Designing a three-helix minibinder against a nucleotidyltransferase domain

The target was a polymerase beta nucleotidyltransferase domain-containing protein from Carboxydocella; the chain used may be one domain of a larger protein.

Target sequence: MSKESIYSLEDIKNKLEPIFRKFGLKRAAVFGSYARKEASMSSDVDLLVLLDDTFELEKYLKFEAAVKRALKKNVDILEYRCINPVMRDDILKEAIEIYGNKRQENTPGNS

The starting design was a 66-residue minibinder made of three helices.

Starting binder sequence: SRELERRVRELIDRAARIAGADHPSVRAYADHFERTMRKLGPKLGEEFYVRMIERMRRLVARLEAQ

Backbone model:
């Protein structure tokens, strides 16, 4: 019996983290049905990503293919700066970060 | 916007005329654009289309130089 068709967020994080490092991502988060814990076996994984300015089309396509292969699911990728401003608060409210440099390491916050 | 969306489609069509619709990059990018539009449409800001245009222009330029 395979449980891989509906991943936990921890599974997604563990499977994708080596890929994020290989491609040099700055940040990544899950949004959509996986973030809301409403995913079904047919649900795509929705990712928010922060890509640097040198991310060319060929690199982007290789990154997408690697993620799709690792999860064995279709993935919808949205860059943070491409979010429709009208929807931004709703999307960011549900998004769960799974990768990124912790900005608080360089600017300590006592929270 | 509808105009930026049409510009992306025009560049995809141009890439397909140069390299063939079966070219791996043309197919992958066209599939990505159409799926993203279908799945995320209302969530996409104008910067998505601007970046797609920039990426498609670079692809077309590469294909024309080959």
């Amino acid at each position: 019996m395979s449980k891989e068709s509906i991943y936990s967020l921890e599974d997604i994080k563990n499977k994708l983290e080596p890929i994020f490092r290989k491609f040099g991502l700055k940040r990544a988060a899950v949004f959509g049905s996986y973030a809301r814990k409403e995913a079904s076996m047919s649900s795509d994984v929705d990712l928010l990503v922060l890509l640097d300015d040198t991310f060319e089309l060929e690199k982007y396509l290789k990154f997408e293919a690697a993620v799709k292969r690792a999860l064995k699911k279709n993935v919808d990728i949205l860059e943070y700066r491409c979010i429709n401003p009208v929807m931004r608060d709703d999307i960011l409210k549900e998004a769960i970060e799974i990768y990124g440099n912790k900005r608080q390491e360089n600017t300590p916050g006592n929270s | 916007s509808r105009e930026l969306e049409r510009r992306v489609r025009e560049l995809i069509d141009r890439a397909a005329r140069i390299a063939g619709a079966d070219h791996p990059s043309v197919r992958a990018y066209a599939d990505h654009f159409e799926r993203t539009m279908r799945k995320l449409g209302p969530k996409l800001g104008e910067e998505f289309y601007v970046r797609m245009i920039e990426r498609m222009r670079r692809l077309v330029a590469r294909l024309e130089a080959q």

Every structure and every binding outcome described here was computed, and none was measured.

In the starting model, the binder met the target through its second and third helices and the loop between them. On the second helix, the binder's Tyr29 lay against the target's Leu57 and its His32 against Tyr60, while Arg35 formed a salt bridge with Glu64 despite the like charge of nearby Lys68. Lys39 paired with Asp44 and, with Leu40, rested on Asp76. Around the loop, the backbones of Pro42 and Lys43 hydrogen-bonded to the target's Asn84, and the backbone of Gly45 to that of Cys82. On the third helix, Glu47 and Phe48 sat by Cys82, Arg51 and Arg55 formed salt bridges with Glu79, and Arg62 formed one with Glu58. The site was therefore mixed: nonpolar patches at Leu57, Tyr60 and Cys82, ringed by charge.

The opening step was Phe48→Leu, on the binder's third helix. The phenylalanine lay against the target's Cys82. Once the Phe48→Leu variant was considered, predicted binding fell far below that of the parent sequence, which was kept. The leucine still touched Cys82, so the contacts alone do not explain the loss. A likely reason is that leucine is smaller than phenylalanine and lacks its aromatic ring.

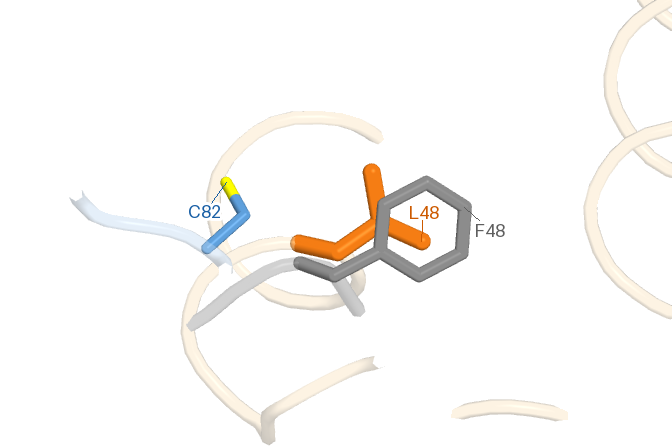
Close-up of the binder's Phe48→Leu, with the old side chain in gray, the new one in orange and the target's Cys82 in blue. Each close-up shows one of several predicted models, with close polar atoms joined by dashes; the discussion ignores those that don't recur across predictions.

The next step was Glu47→Gln, one position earlier on the same helix. The glutamate had rested on both Arg81 and Cys82 of the target. Glu47→Gln was predicted to make the binder hold the target better, and it was carried forward into the parent sequence. The glutamine kept only the contact with Cys82. Losing a negative charge beside an arginine would not ordinarily be expected to help, and the contacts do not explain the gain.

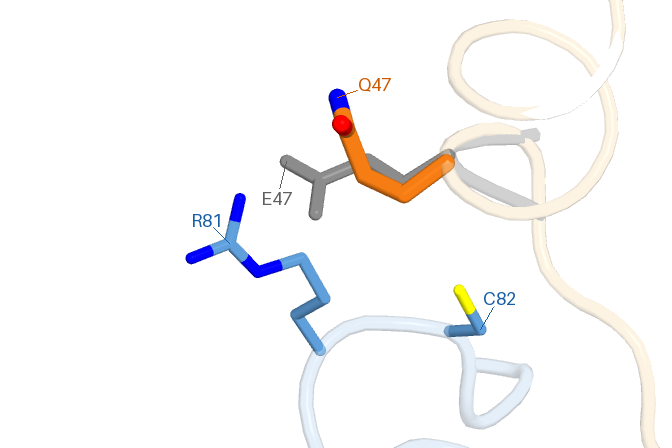
Close-up of the binder's Glu47→Gln beside the target's Arg81 and Cys82.

Lys39→Arg/Gly45→Met followed. In the parent sequence, Lys39 formed a salt bridge with the target's Asp44 and rested on Asp76, while Gly45, in the loop, hydrogen-bonded through its backbone to that of Cys82. Predicted binding, given Lys39→Arg/Gly45→Met, dropped by a large margin, and the parent sequence stood. Neither new residue could be placed reliably, so there were no contacts to interpret. Methionine is much bulkier than glycine and may have crowded the loop, but this pair cannot show which substitution did the harm.

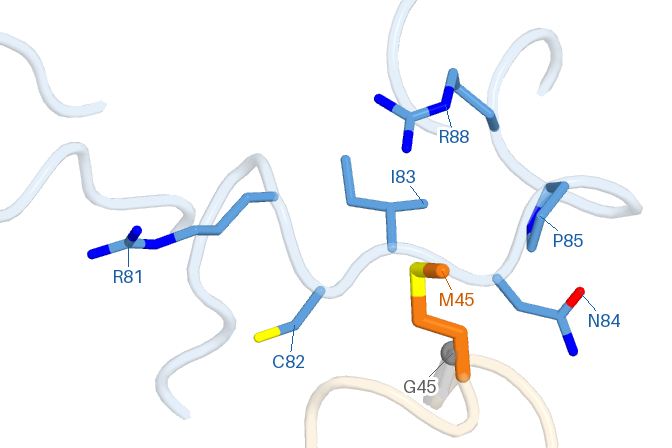
Close-up of the binder's Gly45→Met, with the target's Arg81, Cys82, Ile83, Asn84, Pro85 and Arg88.

Arg51→Pro came next, in the third helix. This arginine formed a salt bridge with the target's Glu79 and lay along Arg81, whose like charge was close by. Once the Arg51→Pro variant was considered, binding was expected to fall far below that of the parent sequence, which was retained. The proline made no lasting contact with the target. Nearby, Gln47 came to rest on Arg81, while Arg55 lost its contact with Leu57. Proline generally disrupts helices, which probably mattered here.

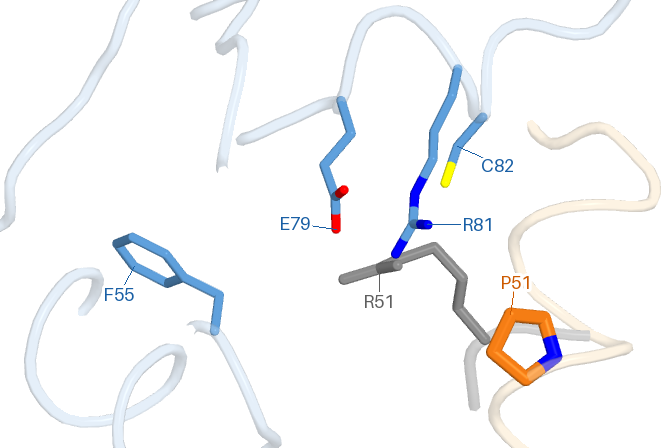
Close-up of the binder's Arg51→Pro near the target's Phe55, Glu79, Arg81 and Cys82.

The loop was revisited with Gly45→Asp, on its own this time. The glycine's contribution was the backbone-to-backbone hydrogen bond with Cys82. Gly45→Asp was predicted to make the binder hold the target much worse, so the parent sequence was unchanged. Yet that hydrogen bond survived, and the aspartate added contacts with Cys82 and Pro85. Elsewhere, His32 gained a hydrogen bond to Glu64 but left Leu61, Leu40 reached Phe31, Leu59 reached Leu57, and Gln47 left Cys82. More contacts did not mean better predicted binding. Possibly the loop needs the small size and backbone freedom of glycine.

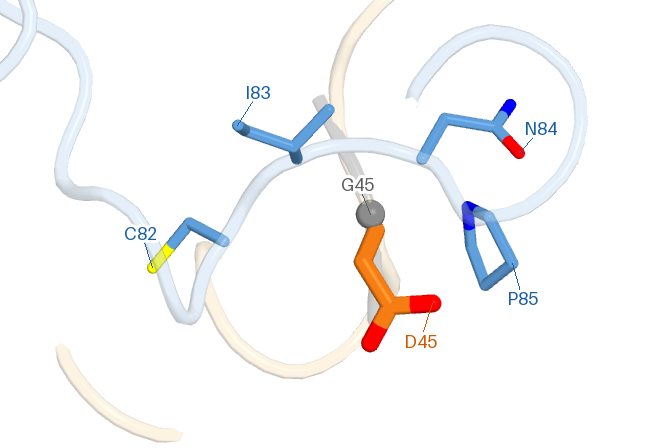
Close-up of the binder's Gly45→Asp beside the target's Cys82, Ile83, Asn84 and Pro85.

Leu44→Asn changed the neighboring loop residue. The leucine made only slight contact with the target's Leu78, Cys82 and Asn84. Predicted binding, given Leu44→Asn, dropped, and the parent sequence was kept. The asparagine had the same slight contacts, so these do not account for the result. Asparagine is polar where leucine is not, which may suit this partly nonpolar spot less well.

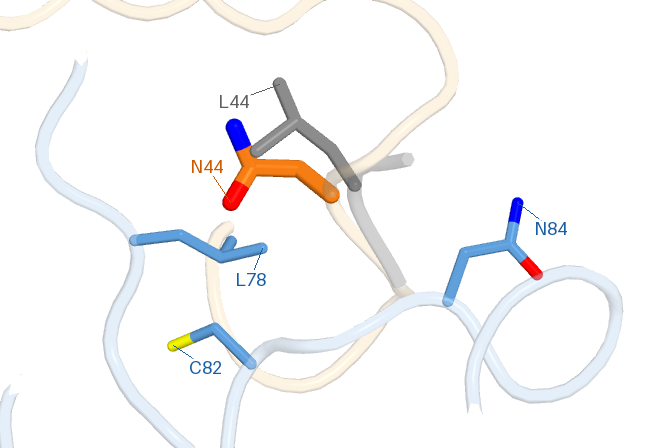
Close-up of the binder's Leu44→Asn near the target's Leu78, Cys82 and Asn84.

At the end of the second helix, Lys43→Leu was tried. The lysine lay against the target's Phe31, Met87 and Ile91, and its backbone hydrogen-bonded to that of Asn84. Once the Lys43→Leu variant was considered, binding was expected to stay about level with the parent sequence, which remained in place. The leucine kept all of these contacts and added Leu78, while Lys39 gained a salt bridge with Asp76. The backbone hydrogen bond did not depend on the lysine side chain, which may be why the exchange was tolerated.

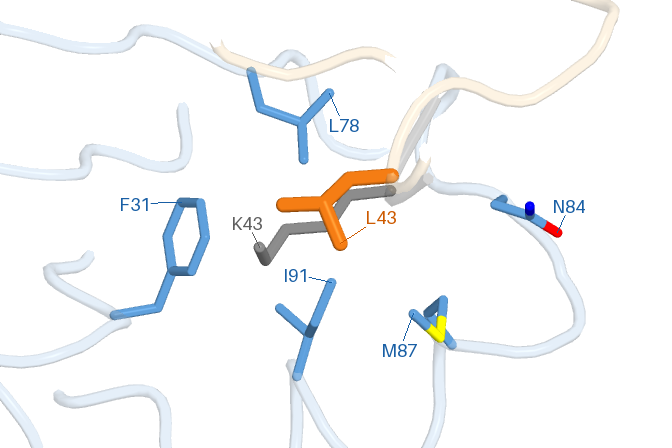
Close-up of the binder's Lys43→Leu among the target's Phe31, Leu78, Asn84, Met87 and Ile91.

Phe48→Leu/Arg55→Ile paired a substitution seen before with a new one. Phe48 touched Cys82, while Arg55 lay on the target's Leu57 and formed a salt bridge with Glu79. Phe48→Leu/Arg55→Ile was predicted to make the binder hold the target much worse, and the parent sequence was retained. Leu48 still met Cys82 and Ile55 still met Leu57, but the salt bridge to Glu79 was gone, as was Leu40's contact with Leu78. Since Phe48→Leu alone had brought a large predicted loss, the share due to Arg55→Ile cannot be told.

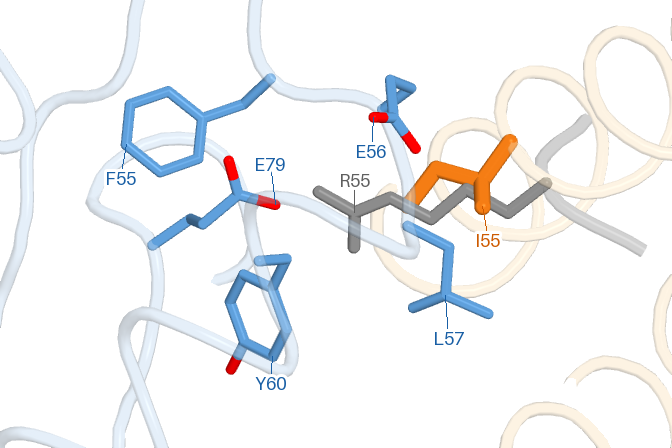
Close-up of the binder's Arg55→Ile near the target's Phe55, Glu56, Leu57, Tyr60 and Glu79.

Lys39→Gln then tested the second helix by itself. The lysine paired with Asp44 and rested on Asp76. Predicted binding, given Lys39→Gln, stayed about level, and the parent sequence was not changed. The glutamine kept only a faint contact with Asp76. The salt bridge with Asp44 therefore seems to have added little on balance.

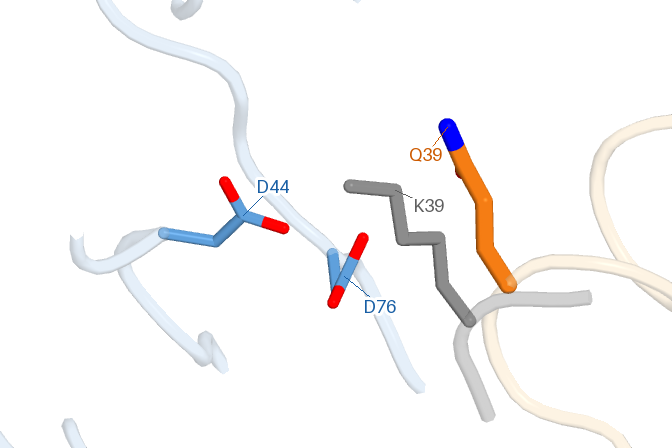
Close-up of the binder's Lys39→Gln beside the target's Asp44 and Asp76.

Gln47→Arg returned to a position already altered. The glutamine in the parent sequence lay against Cys82. Once the Gln47→Arg variant was considered, binding was expected to stay about level with the parent sequence, so glutamine was kept. The arginine shifted its contact from Cys82 to Arg81. Any benefit of its longer side chain may have been offset by the like charge of the target's arginine.

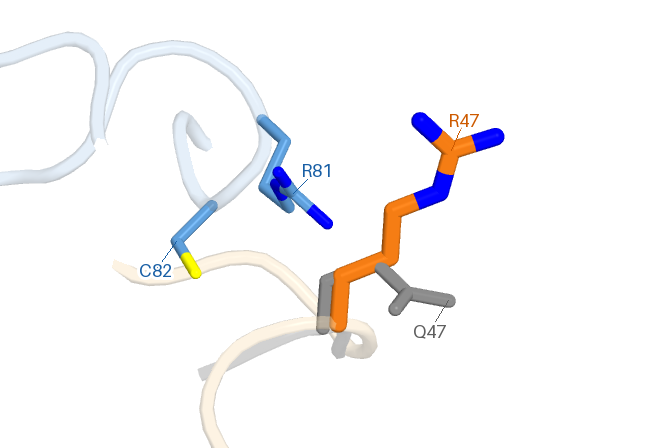
Close-up of the binder's Gln47→Arg beside the target's Arg81 and Cys82.

Leu40→Lys/Lys43→Trp changed two residues of the second helix. Leu40 rested on the target's Asp76 and Leu78; Lys43 touched Phe31, Met87 and Ile91, with its backbone hydrogen-bonded to Asn84. Leu40→Lys/Lys43→Trp was predicted to make the binder hold the target worse, and the parent sequence stood. Lys40 kept Asp76 but lost Leu78. Trp43 kept Phe31, Met87 and the backbone hydrogen bond but lost Ile91. Lys39 also left Asp76, and Gln47 left Cys82. Putting a charged side chain in place of a nonpolar one near Leu78 may have contributed, though the two substitutions were not separated.

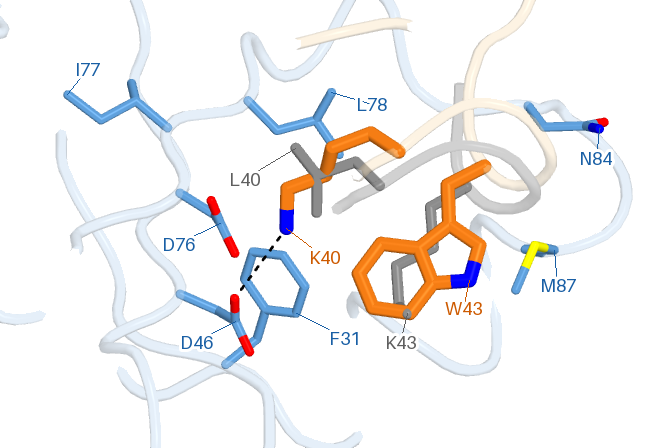
Close-up of the binder's Leu40→Lys/Lys43→Trp with the target's Phe31, Asp46, Asp76, Ile77, Leu78, Asn84 and Met87.

Arg35→Leu removed a charge from the middle of the second helix. The arginine formed a salt bridge with the target's Glu64 but also sat close to Lys68. Predicted binding, given Arg35→Leu, stayed about level, and the parent sequence kept its arginine. The leucine only grazed Lys68. Attraction to Glu64 and repulsion from Lys68 may have largely cancelled in the original.

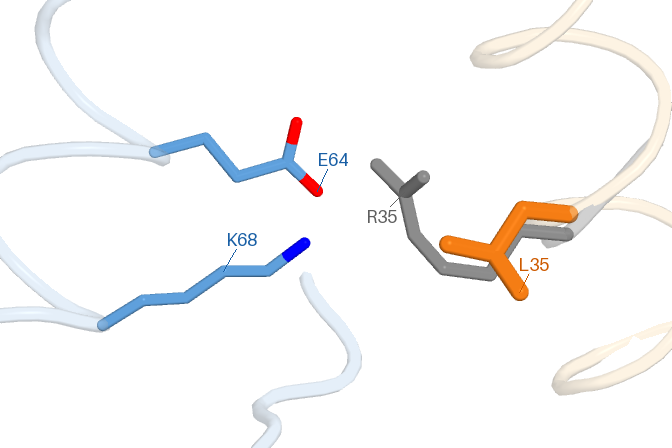
Close-up of the binder's Arg35→Leu near the target's Glu64 and Lys68.

Leu44→Tyr put a larger side chain in the loop, where leucine had made slight contact with Leu78, Cys82 and Asn84. Once the Leu44→Tyr variant was considered, binding was expected to fall far below that of the parent sequence, which was kept. The tyrosine settled against Leu78, while Leu40 lost its own contact there. Three polar contacts appeared elsewhere: Ser25 with Glu58, Lys43 with Asp46 and Gln47 with Arg81. They did not rescue the prediction. Tyrosine's greater bulk may have crowded the loop.

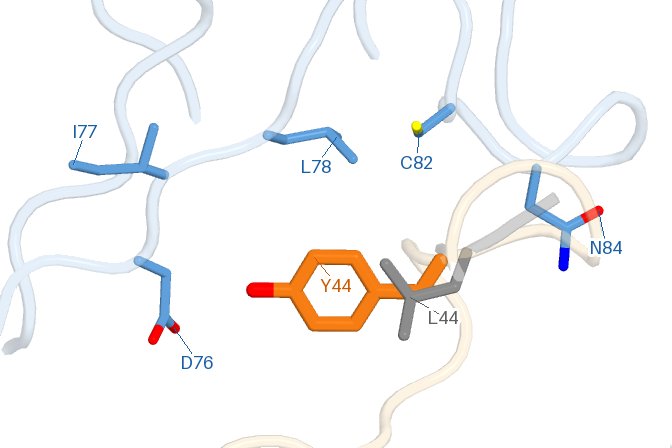
Close-up of the binder's Leu44→Tyr by the target's Asp76, Ile77, Leu78, Cys82 and Asn84.

Tyr29→His was made near the start of the second helix. The tyrosine lay against the target's Leu57 and Leu61. Tyr29→His was predicted to make the binder hold the target better, and it joined Gln47 in the parent sequence. The histidine kept Leu57 but not Leu61, and Lys39 exchanged its salt bridge with Asp44 for one with Asp76. With one fewer contact at the altered position, the model offers no clear explanation for the gain.

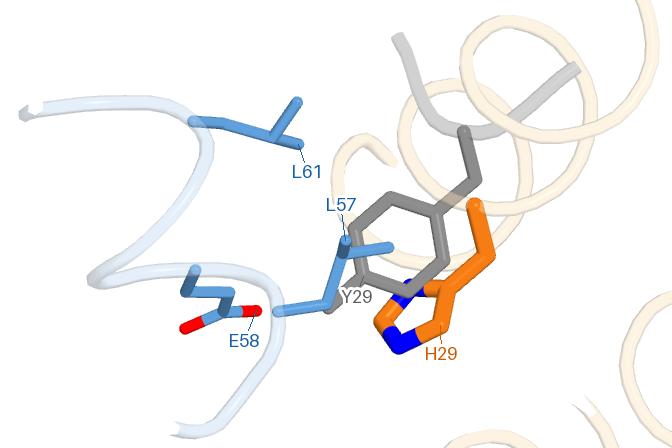
Close-up of the binder's Tyr29→His beside the target's Leu57, Glu58 and Leu61.

Arg51→His went back to the third helix. In the updated parent sequence, this arginine formed salt bridges with Asp53 and Glu79 and a side-chain hydrogen bond to the backbone of Asp52, again with Arg81 close by. Predicted binding, given Arg51→His, stayed about level, and arginine was retained. The histidine gave up those acidic partners but hydrogen-bonded to Arg81 and lay against it. That new contact may have made up for the lost salt bridges.

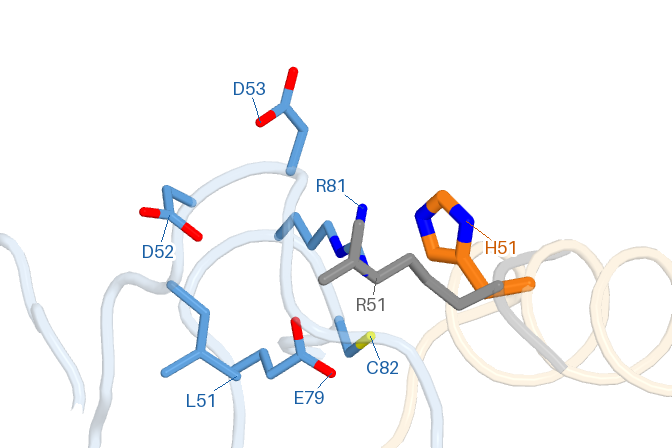
Close-up of the binder's Arg51→His with the target's Leu51, Asp52, Asp53, Glu79, Arg81 and Cys82.

His32→Phe/Arg55→Tyr altered one residue on each of the two contacting helices. His32 lay against the target's Leu57 and Tyr60; Arg55 also touched Leu57, and its side chain hydrogen-bonded to the backbone of the target's Phe55. Once the His32→Phe/Arg55→Tyr variant was considered, binding was expected to increase relative to the parent sequence, and both substitutions were carried forward. Phe32 kept the same two neighbors, while Tyr55 touched Glu56 and Leu57. Aromatic side chains plausibly suit the nonpolar surface around Leu57, but the gain belongs to the pair and cannot be divided.

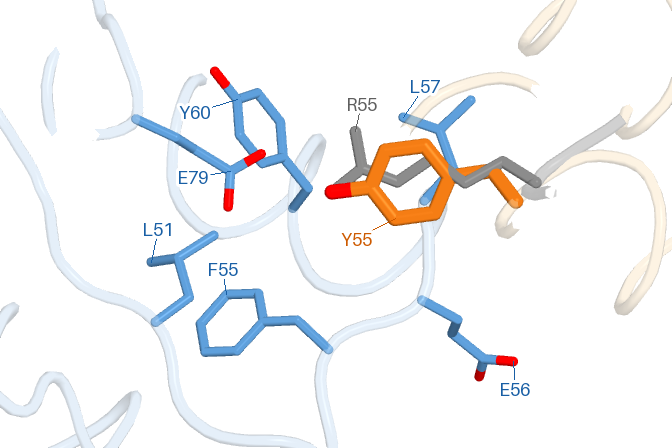
Close-up of the binder's Arg55→Tyr near the target's Leu51, Phe55, Glu56, Leu57, Tyr60 and Glu79.

Lys43→Arg preserved the positive charge at the end of the second helix. The lysine touched Phe31 and Met87, with its backbone hydrogen-bonded to Asn84. Lys43→Arg was predicted to make the binder hold the target about equally well, so lysine stayed. The arginine formed salt bridges with Asp46 and Asp76, keeping Met87 and the backbone bond but losing Phe31; Arg62 also lost its salt bridge with Glu56. These gains and losses may have roughly balanced.

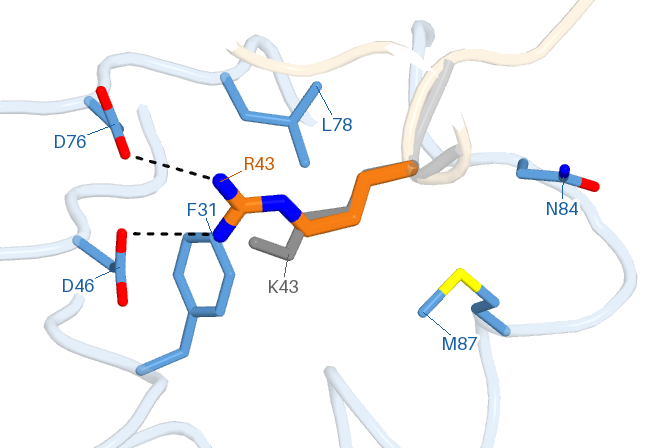
Close-up of the binder's Lys43→Arg among the target's Phe31, Asp46, Asp76, Leu78, Asn84 and Met87.

His29→Asp introduced a negative charge where histidine rested on Leu57. Predicted binding, given His29→Asp, dropped by a large margin, and the parent sequence kept its histidine. The aspartate still touched Leu57. Phe32 gained Leu61 and Gln47 gained Cys82, but Gln47 lost its hydrogen bond to Arg81, Glu54 its salt bridge with Arg81, and Arg62 its salt bridge with Glu56. A negative charge is probably unwelcome beside nonpolar Leu57, with acidic Glu58 next to it in the chain.

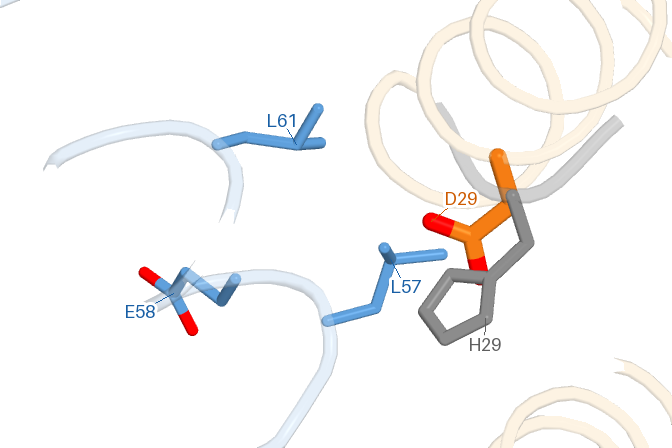
Close-up of the binder's His29→Asp beside the target's Leu57, Glu58 and Leu61.

Ile18→Val lay on the first helix, where the isoleucine had no lasting contact with the target. Once the Ile18→Val variant was considered, binding was expected to stay about level with the parent sequence, which was kept. The valine had no lasting contact either. A small change between two similar nonpolar residues away from the interface would not be expected to matter much.

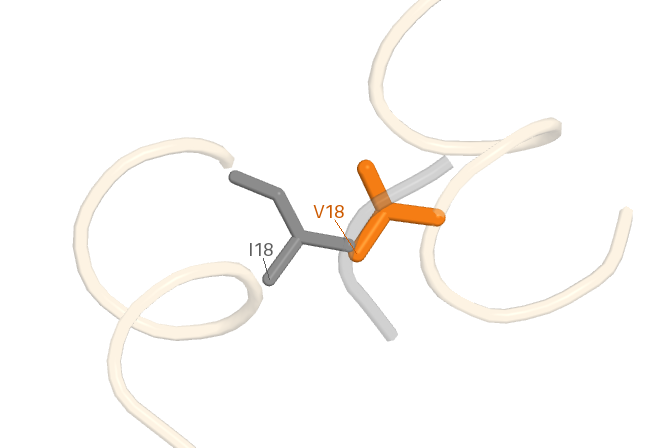
Close-up of the binder's Ile18→Val, with no target residue near enough to be drawn.

The best design overall was the parent sequence carrying Glu47→Gln, Tyr29→His and His32→Phe/Arg55→Tyr. It was predicted to bind far better than the starting design.

Final binder sequence: SRELERRVRELIDRAARIAGADHPSVRAHADFFERTMRKLGPKLGEQFYVRMIEYMRRLVARLEAQ

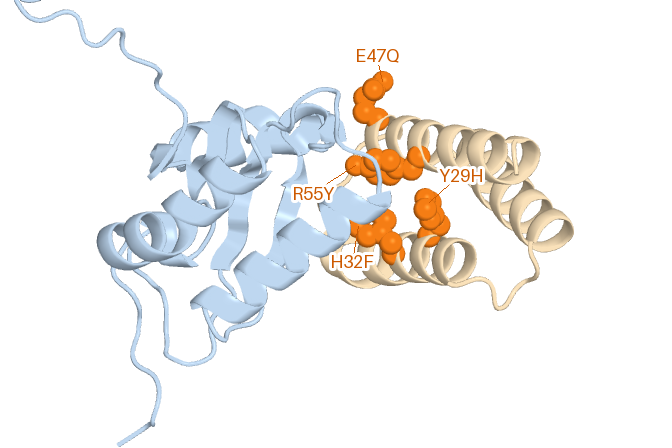
The whole final complex, with the target in pale blue, the binder in pale orange and the side chains that differ from the start as orange spheres.

The predictions favor a binder that fits closely around the loop between its second and third helices. Gly45 should stay: aspartate there brought a large predicted loss alone, as did methionine alongside Lys39→Arg. Leu44 is also best kept, since asparagine and tyrosine both did worse. Phe48, against the target's Cys82, should remain aromatic, because leucine fared far worse both times it appeared. Next to it, an uncharged glutamine at position 47 was favored over glutamate, with arginine about equal.

Around the target's Leu57 and Tyr60, the predictions favor histidine at position 29, with aspartate to be avoided, and the pairing of Phe32 with Tyr55, whose separate contributions remain unknown. Leu40 is probably worth keeping near Asp76 and Leu78, though its only replacement was tested together with Lys43→Trp.

Several charged positions were more forgiving. Lys39→Gln, Arg35→Leu, Arg51→His and Lys43→Leu or Arg all left predicted binding about level, so no single salt bridge there looked indispensable. Position 51 did not tolerate proline, which is best kept out of the helix. The backbone hydrogen bonds from Pro42 and Lys43 to Asn84, and from Gly45 to Cys82, recur in the final model and are worth preserving, as is Arg62 facing the acidic Glu56 and Glu58, though Pro42 and Arg62 were never varied. Finally, extra contacts were a poor guide by themselves: Gly45→Asp and Leu44→Tyr both gained some and were still predicted to bind far worse.